# Antibody recognition of an acidic surface on a DUF1902 protein

The target was a DUF1902 domain-containing protein from Alcaligenaceae, and the binder was an antibody Fv. All structures and outcomes described here came from computational prediction, and none was measured.

Target sequence: MYRVGLPFWKQVARAGLRVSFRVDVSYDKEAQVYLATSPDLKGFIVEAASMDELAREANEVVCMLMETKLHSSKAKAEPIYHHIGAAVASA

Starting antibody: VH: QVQLVQSGAEVKKPGSSVKVSCKASGGSFTSLAYSISWVRQAPGQGLEWMGGIYPIIDFTNYAQKFQGRVTITADESTSTAYMELSSLRSEDTAVYYCARLPRRRGIDVWGQGTTVTVSS VL: DIQMTQSPSSVSTSVGDRVTITCRASQDISYYLAWYQQKPGKAPKLLIYDATSLQSGVPSRFSGSGSGTDFTLTISTLQPEDFATYYCQQYRFNTATFGGGTKVDIK

Predicted structure:
């Protein structure tokens, strides 16, 4: 899958091909939330109390960002999740 | 508990700039789930969000009204965030708050506020 | 660009009354909404987060309801310390927007 931010990624996405973006997920024990950010998609910042909720909100956020960047409500970008922030183990 | 301590009151002339600091103490400034926001309140008026920063990922977002006039930065080594507002006008007279905003939980920590007075 | 419309702008009321304050968002904000209380000369105090969740240390007479675009703060039995200004705030999509505020005054 072609990654968001590589050359011509917008043209690939507009052609109807799926693109991917990296998502770094961590858990903040003090705030009791999961946080998702992306090195590939500036403005992708999502938080939720559960991973299921995080995934649902992430889909809404990425759809909004794709509509803004591509003027297309149907462009699809697939998140590639990587769990970080082992700080959840210290408490 | 995290506390946010802001710099002192300032009196400024129209056309100048102001830079307000906000130092975090008693907790982690670098928490992954937090942003530092700047909110102002003119006398007798409501609360107005100016913008915010996620220091760990160096991401800033500004309210459209302030875009081009406000700059928000953070220094992780000193646990201090800054807000600079340029081209000051009399209507910029307000109390400026920094605040910790866990996105899901609203603003749970507020600084004490910094009064900025813009007068000729 | 999310706008928050808060009503009423003020209410005159008595201790013991039920007070209802509403907030409407210009677009769907799911449950990403907070309510604050502010007294003169003080920073705002968080009451409710995620539309319905009571912040620690806040009395149970405060409750929040709603989702999507329409939200309500209710004070079931107003106490003397509850005379203040109340604000809603949305925090979806990496933005924050406050409502215009509701001043709750003694009748």
């Amino acid at each position: 899958m072609y990654r968001v931010g590589l050359p011509f990624w917008k043209q690939v996405a507009r052609a109807g091909l799926r693109v991917s973006f990296r998502v770094d997920v961590s858990y903040d024990k003090e705030a009791q939330v999961y946080l998702a950010t992306s090195p590939d998609l500036k403005g992708f910042i999502v938080e939720a109390a559960s991973m299921d909720e995080l995934a649902r909100e992430a889909n809404e956020v990425v759809c909004m960002l794709m509509e803004t960047k591509l003027h297309s409500s149907k462009a699809k970008a697939e998140p590639i999740y990587h769990h970080i922030g082992a700080a959840v183990a210290s408490a | 508990q995290v506390q946010l301590v802001q710099s002192g009151a300032e009196v400024k002339k129209p056309g100048s700039s102001v830079k307000v600091s906000c130092k975090a103490s008693g907790g982690s400034f670098t928490s992954l789930a937090y942003s530092i926001s700047w909110v102002r309140q003119a006398p007798g008026q409501g609360l107005e969000w100016m913008g915010g920063i996620y220091p760990i990922i160096d991401f800033t977002n500004y309210a459209q009204k302030f875009q081009g006039r406000v700059t928000i930065t953070a220094d992780e080594s000193t646990s201090t965030a800054y807000m600079e507002l340029s081209s000051l006008r009399s209507e910029d007279t307000a109390v400026y708050y920094c605040a910790r905003l866990p996105r899901r939980r609203g603003i749970d920590v507020w600084g004490q506020g910094t009064t900025v007075t813009v007068s000729s | 660009d999310i706008q928050m419309t808060q009503s009423p702008s003020s209410v005159s009321t008595s201790v013991g009354d039920r007070v209802t304050i509403t907030c409407r968002a210009s677009q769907d904000i799911s449950y990403y909404l907070a309510w604050y209380q502010q007294k003169p000369g003080k920073a705002p105090k968080l009451l409710i987060y995620d539309a319905t969740s009571l912040q620690s240390g806040v009395p149970s007479r405060f409750s929040g309801s709603g989702s999507g675009t329409d939200f309500t703060l209710t004070i079931s039995t107003l106490q003397p310390e509850d005379f203040a200004t109340y604000y809603c705030q949305q925090y979806r999509f990496n933005t924050a927007t406050f409502g215009g505020g509701t001043k709750v005054d003694i009748k």

Numbering runs sequentially along each chain. Antibody residues are marked heavy or light, and all others belong to the target.

The site spanned strands bearing Ser26, Asp28, Val33, Leu35 and Glu47, loops bearing Glu30 and Ile45, and a helical face running from Glu53 through Glu57 and Glu60 to Val61 and Met64. It was thus an acidic surface interrupted by nonpolar patches. In the starting model, which served as the initial lead, CDR-H1 lay near Asp28, CDR-H2 against Ile45 and the arginine-rich CDR-H3 over Glu47, while the light chain covered the helix.

## 1. Light R92T

The mutation light R92T, in CDR-L3, was predicted to be deleterious, and the starting antibody remained the lead. Light Arg92 had formed a salt bridge with Glu57 on the target helix. Threonine is short and uncharged, so loss of that pairing was a plausible cause, but the variant could not be placed reliably enough to establish its contacts.

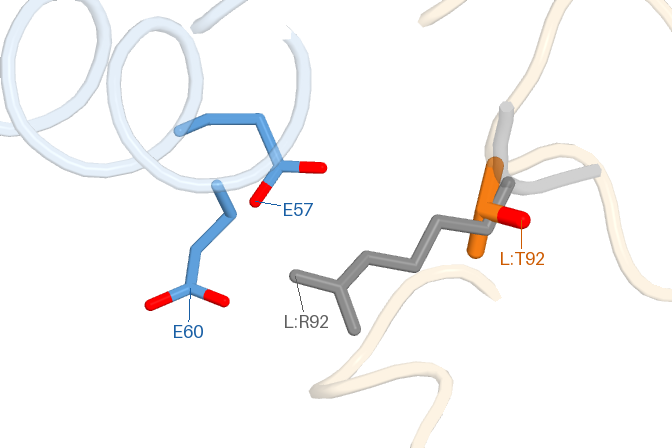
Light R92T laid onto the earlier pose near target Glu57 and Glu60, with the old side chain gray, the new one orange and target residues blue. Here and below, any dashes link polar atoms that lie close in one sampled model; a bond that most other predictions lack is treated as absent in the text.

## 2. Heavy L32I

Heavy L32I, in CDR-H1, was predicted to be strongly beneficial, and this variant became the current lead. The leucine had only grazed Ser26, Asp28 and Leu35. Isoleucine rested against Asp28, Leu35 and Ala87, and its backbone formed a hydrogen bond with Asp28. Moving the side-chain branch closer to the backbone apparently seated the loop better on the target strands, outweighing the loss of a backbone hydrogen bond from heavy Arg104 to Glu47.

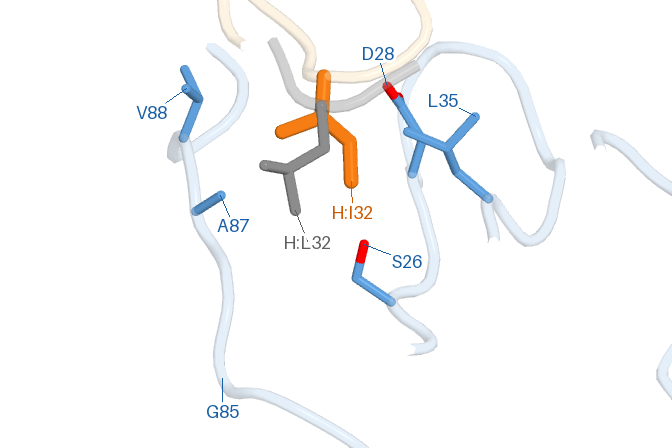
Heavy L32I with target Ser26, Asp28, Leu35, Gly85, Ala87 and Val88.

## 3. Heavy G106R

Adding heavy G106R in CDR-H3 was predicted to be beneficial, so the current lead now carried both this mutation and heavy L32I. Neither glycine nor arginine made a lasting contact with the target, but nearby heavy Arg104 recovered its backbone hydrogen bond to Glu47 and settled against Glu53. The effect was presumably indirect, through a less flexible loop or added positive charge near an acidic surface.

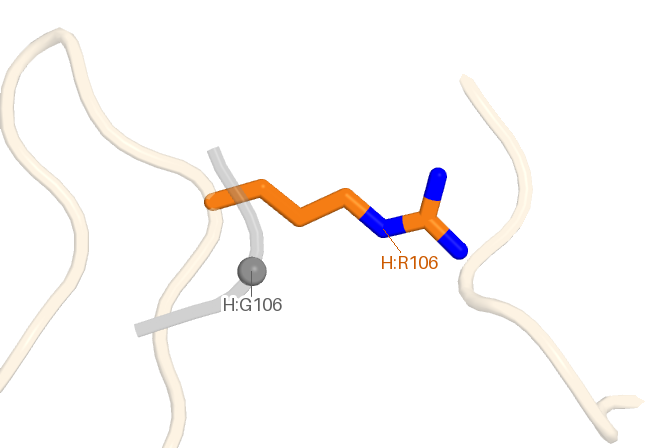
Heavy G106R, with no target residue close enough to be drawn.

## 4. Heavy I32K

Lysine in CDR-H1, heavy I32K, was predicted to be deleterious relative to the current lead. The isoleucine had lain against Ser26, Asp28 and Leu35, whereas lysine kept only Leu35 and lost the backbone hydrogen bond to Asp28. No salt bridge formed despite the neighboring carboxylate, which suggested that shape mattered more here than complementary charge.

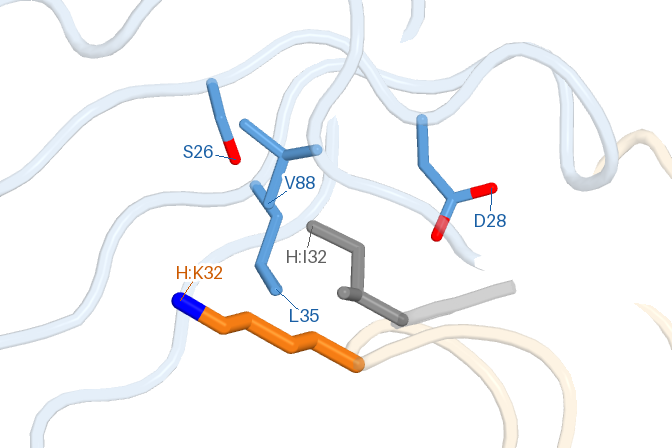
Heavy I32K with target Ser26, Asp28, Leu35 and Val88.

## 5. Heavy A33P

A strongly deleterious effect was predicted for heavy A33P, also in CDR-H1. The alanine had touched Asp28 and bonded to it through the backbone. Proline made no persistent contact, the antibody shifted, and heavy Ser31 and heavy Ile32 lost their hydrogen bonds to Asp28 as well. Proline lacks an amide hydrogen and restricts the backbone, and either property could have disrupted this arrangement.

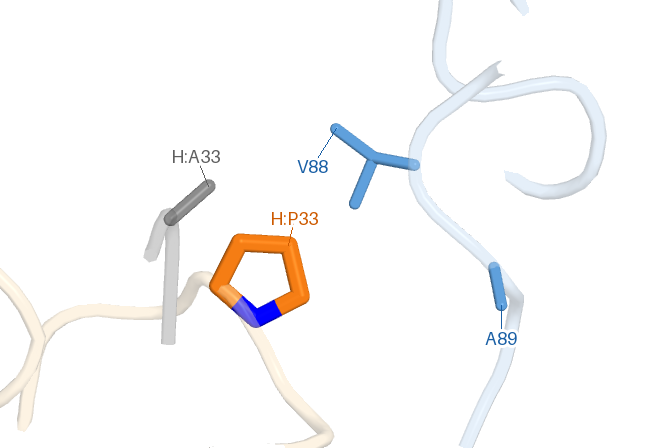
Heavy A33P with target Val88 and Ala89, the old binder laid onto the new pose.

## 6. Heavy R104V

Heavy R104V, in CDR-H3, was predicted to be neutral and was not carried forward. The arginine had provided a salt bridge to Glu53, a backbone hydrogen bond to Glu47 and close contact with Ala48. Valine gave up the polar bonds but nestled among Val33, Glu47, Ala48 and Ala49, while heavy Arg105 gained a hydrogen bond to the Ala31 backbone and contact with Val33. These gains seemed to offset the lost charge pairing.

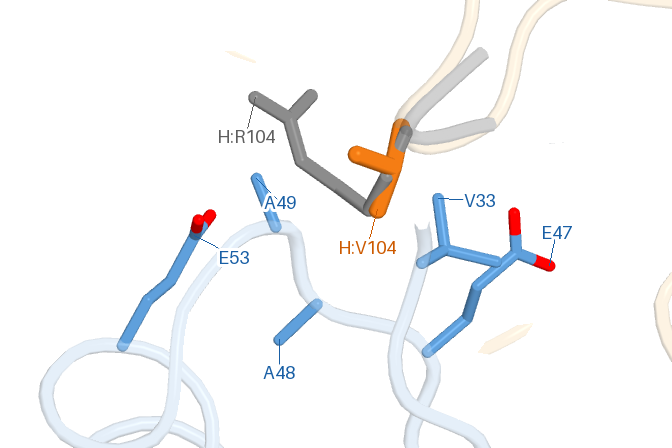
Heavy R104V with target Val33, Glu47, Ala48, Ala49 and Glu53.

## 7. Heavy Y54E

In CDR-H2, heavy Y54E was predicted to be strongly deleterious. The tyrosine had covered Leu35 and Ile45 and formed a hydrogen bond with Glu47, whereas glutamate merely brushed Ile45. The antibody moved, and heavy Ser31 and heavy Ile32 lost their bonds to Asp28, although heavy Ile57 found new contacts. A carboxylate was probably ill suited both to the nonpolar patch and to the acid beside it.

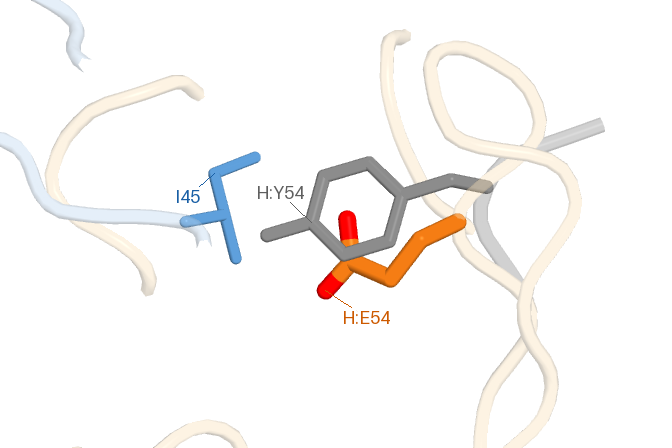
Heavy Y54E with target Ile45, the old binder laid onto the new pose.

## 8. Heavy T30Y

The variant carrying heavy T30Y, in CDR-H1, gave a strongly deleterious prediction. The threonine had formed a hydrogen bond with target Glu30, but tyrosine found no stable partner, and heavy Ile32 and heavy Ala33 lost their backbone bonds to Asp28. Although both side chains bear a hydroxyl, tyrosine holds it much farther out, and its bulk may have unsettled the loop.

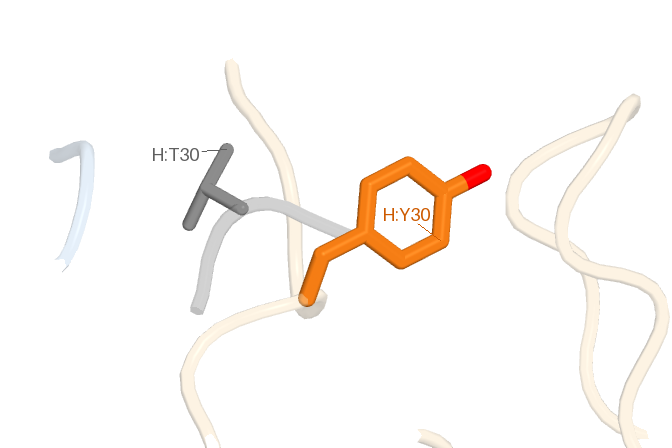
Heavy T30Y, the old binder laid onto the new pose, with no target residue close enough to be drawn.

## 9. Light F93A

Truncation in CDR-L3 by light F93A was predicted to be strongly deleterious. The phenylalanine ring had stretched across Glu60, Val61 and Met64 on the helix, and alanine reached only Met64. New contacts by the flanking light Arg92 and light Asn94 did not compensate, suggesting that coverage of this largely nonpolar patch was important.

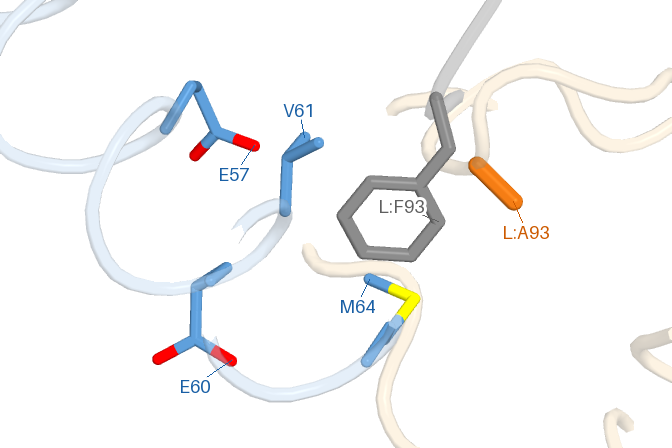
Light F93A with target Glu57, Glu60, Val61 and Met64.

## 10. Heavy Y54P

For heavy Y54P the predicted effect was strongly deleterious. Proline had neither the tyrosine's broad ring for Leu35 and Ile45 nor its hydroxyl for Glu47, and it may also have distorted CDR-H2. The variant yielded no dependable binding geometry, so these explanations remained chemical inferences.

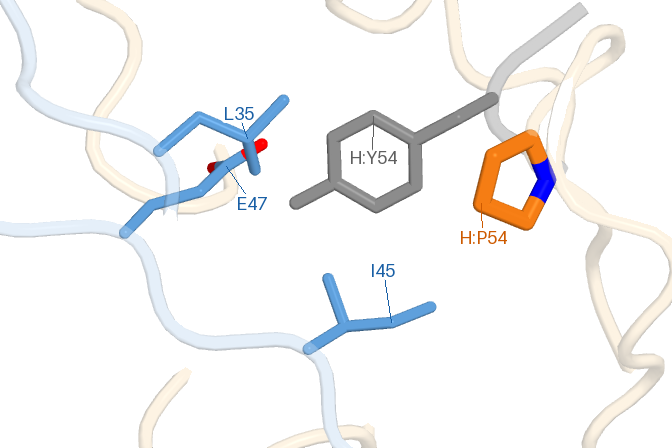
Heavy Y54P with target Leu35, Ile45 and Glu47.

## 11. Heavy R103L

Heavy R103L, in CDR-H3, was predicted to be deleterious. Leucine lay against Glu47 just as arginine had, so contacts at the mutated position did not explain the result. Its neighbor heavy Arg104, however, lost its backbone hydrogen bond to Glu47 and its snug fit against Glu47 and Glu53. The arginine may have helped to position the loop or supplied favorable charge without a defined salt bridge.

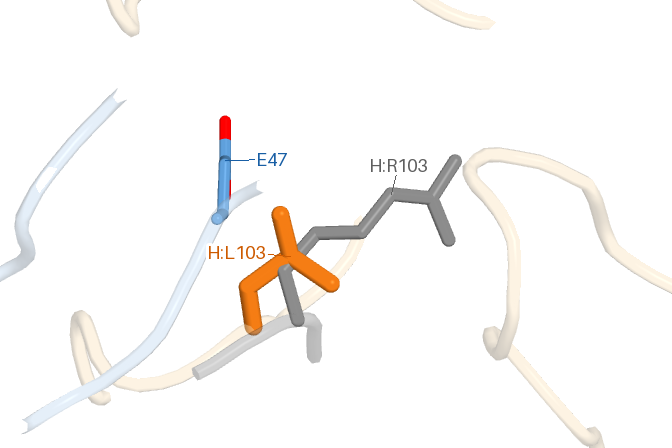
Heavy R103L with target Glu47.

## 12. Heavy R104G

Removing the side chain with heavy R104G was predicted to be strongly deleterious. Glycine retained none of the arginine's contacts with Glu47, Ala48 and Glu53, and a new salt bridge between heavy Arg105 and Glu47 did not make up the deficit. Since valine had been tolerated, this position appeared to need a side chain that engaged the surface, though not necessarily a charged one. Added loop flexibility may also have contributed.

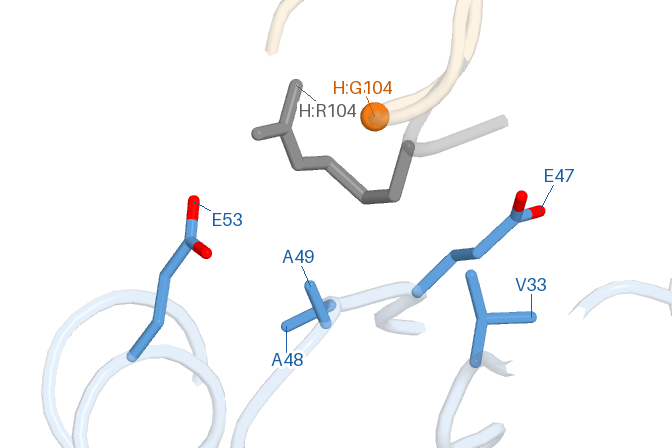
Heavy R104G with target Val33, Glu47, Ala48, Ala49 and Glu53.

## 13. Light F93T

With light F93T, the prediction was strongly deleterious. Where phenylalanine had covered Glu60, Val61 and Met64, threonine made only glancing contact with Met64. Light Arg92 gained a salt bridge to Glu60, but heavy Arg104 drew away from Ala48 and Glu53. Like alanine, threonine was probably too small to span the helical patch.

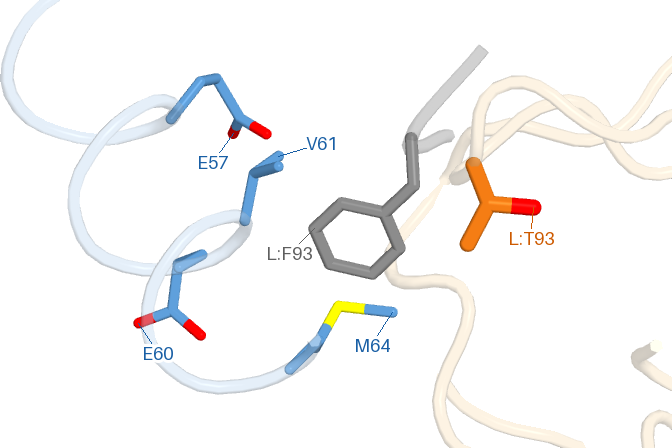
Light F93T with target Glu57, Glu60, Val61 and Met64.

## 14. Heavy I32P

Proline in CDR-H1, heavy I32P, was predicted to be deleterious. It preserved the isoleucine's contact with Leu35 but lost those with Ser26 and Asp28, including the backbone hydrogen bond. The pattern resembled that of lysine, suggesting that touching Leu35 was insufficient unless the residue also sat properly against Asp28.

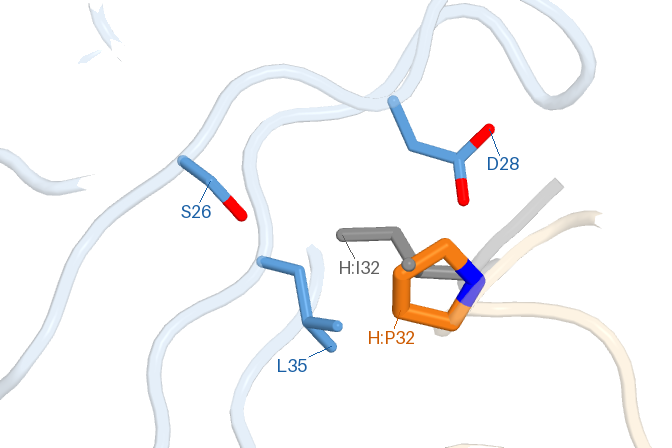
Heavy I32P with target Ser26, Asp28 and Leu35.

## 15. Heavy I32T

Heavy I32T was predicted to be strongly deleterious. Threonine only skimmed Ser26 and Leu35 and lacked the isoleucine's backbone hydrogen bond to Asp28. Because threonine branches at the same carbon as isoleucine, branching alone could not account for the preference, and nonpolar bulk was probably needed as well.

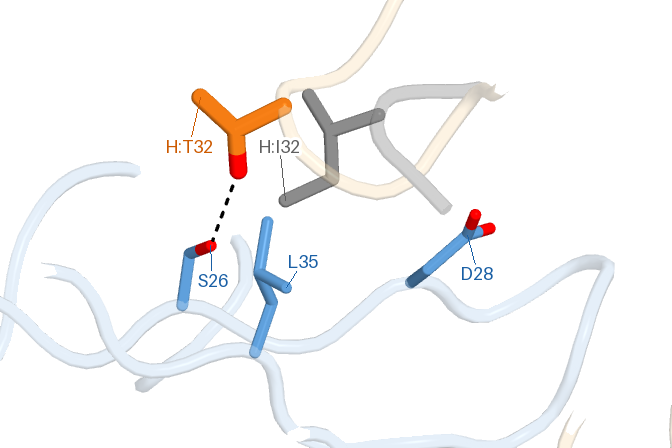
Heavy I32T with target Ser26, Asp28 and Leu35.

## 16. Heavy Y54H

A smaller aromatic ring, introduced by heavy Y54H, was predicted to be strongly deleterious. Histidine kept the tyrosine's contact with Ile45 but neither reached Leu35 nor bonded to Glu47. The antibody changed position, and the backbone bonds from heavy Ile32 and heavy Ala33 to Asp28 disappeared. Together with glutamate and proline, this suggested that tyrosine's combination of size and a distant hydroxyl helped to hold the whole arrangement.

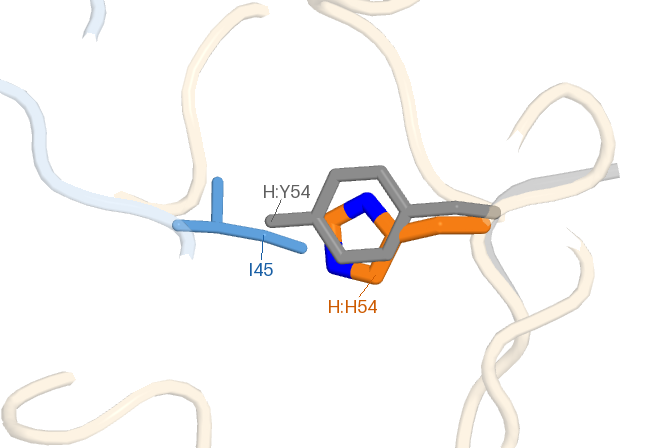
Heavy Y54H with target Ile45, the old binder laid onto the new pose.

## 17. Heavy I32D

The mutation heavy I32D had a strongly deleterious predicted effect. Aspartate stayed against Leu35 but lost the isoleucine's hold on Ser26 and Asp28, while heavy Tyr54 and heavy Arg104 lost hydrogen bonds to Glu47. Repulsion from Asp28 may have compounded the poor fit, although the similarly large penalty for threonine showed that charge need not be the cause.

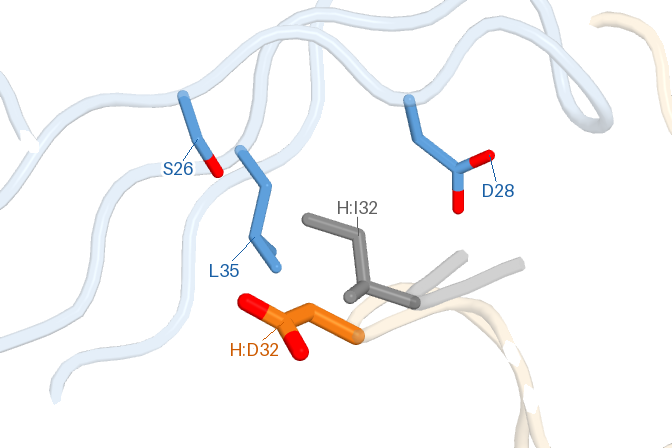
Heavy I32D with target Ser26, Asp28 and Leu35.

## 18. Light F93I

Light F93I was predicted to be strongly deleterious. Isoleucine retained the phenylalanine's contacts with Val61 and Met64 but did not extend to Glu60. Elsewhere, light Tyr32 lost a hydrogen bond to Glu53, and heavy Arg104 lost its backbone bond to Glu47. Hydrophobicity alone therefore seemed insufficient, and the breadth of the flat ring was probably what all the smaller replacements lacked.

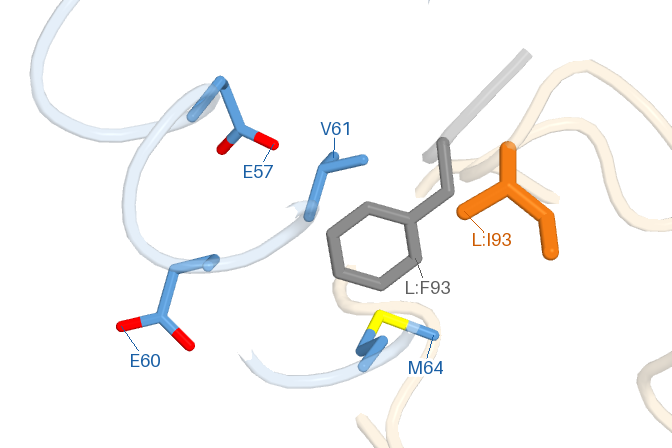
Light F93I with target Glu57, Glu60, Val61 and Met64.

## The resulting antibody

The best design was variant 3, carrying heavy L32I and heavy G106R. Its predicted binding was much better than that of the starting antibody, and its interface was modelled with moderate confidence.

Final sequence: VH: QVQLVQSGAEVKKPGSSVKVSCKASGGSFTSIAYSISWVRQAPGQGLEWMGGIYPIIDFTNYAQKFQGRVTITADESTSTAYMELSSLRSEDTAVYYCARLPRRRRIDVWGQGTTVTVSS VL: DIQMTQSPSSVSTSVGDRVTITCRASQDISYYLAWYQQKPGKAPKLLIYDATSLQSGVPSRFSGSGSGTDFTLTISTLQPEDFATYYCQQYRFNTATFGGGTKVDIK

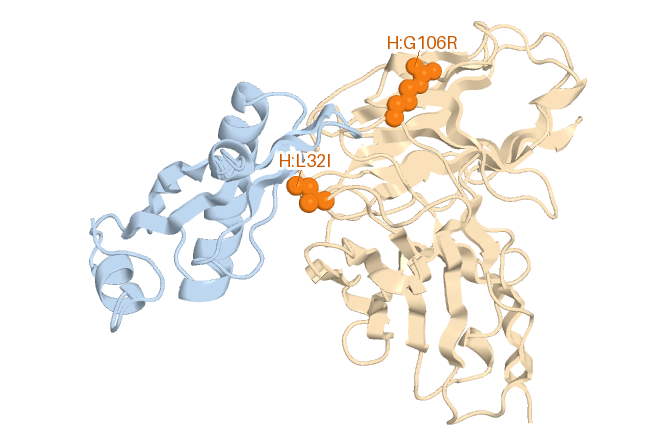
The final complex, with the target pale blue, the binder pale orange and the side chains that differ from the start as orange spheres.

## What the predictions favor

On the target strands, the predictions favored a closely seated CDR-H1, with heavy Thr30 bonded to Glu30 and heavy Ser31, heavy Ile32 and heavy Ala33 bonded to Asp28. Isoleucine, both nonpolar and branched near the backbone, suited heavy position 32 better than any alternative tried. Proline at heavy positions 32 or 33 and a bulky tyrosine at heavy position 30 were disfavored.

The nonpolar patches called for large aromatic side chains: heavy Tyr54 to span Leu35 and Ile45 while bonding to Glu47, and light Phe93 to cover Glu60, Val61 and Met64. Every replacement at these positions carried a large predicted penalty, even histidine at the former and isoleucine at the latter.

Near the glutamates, arginine was favored at light position 92, opposite Glu57, at heavy position 103, beside Glu47, and at heavy position 106, which acted without direct contact. Heavy position 104 accepted arginine or valine, but not glycine. Overall, the predictions favored placing positive charge where it preserved the fit, and avoiding acidic or undersized side chains over the nonpolar patches.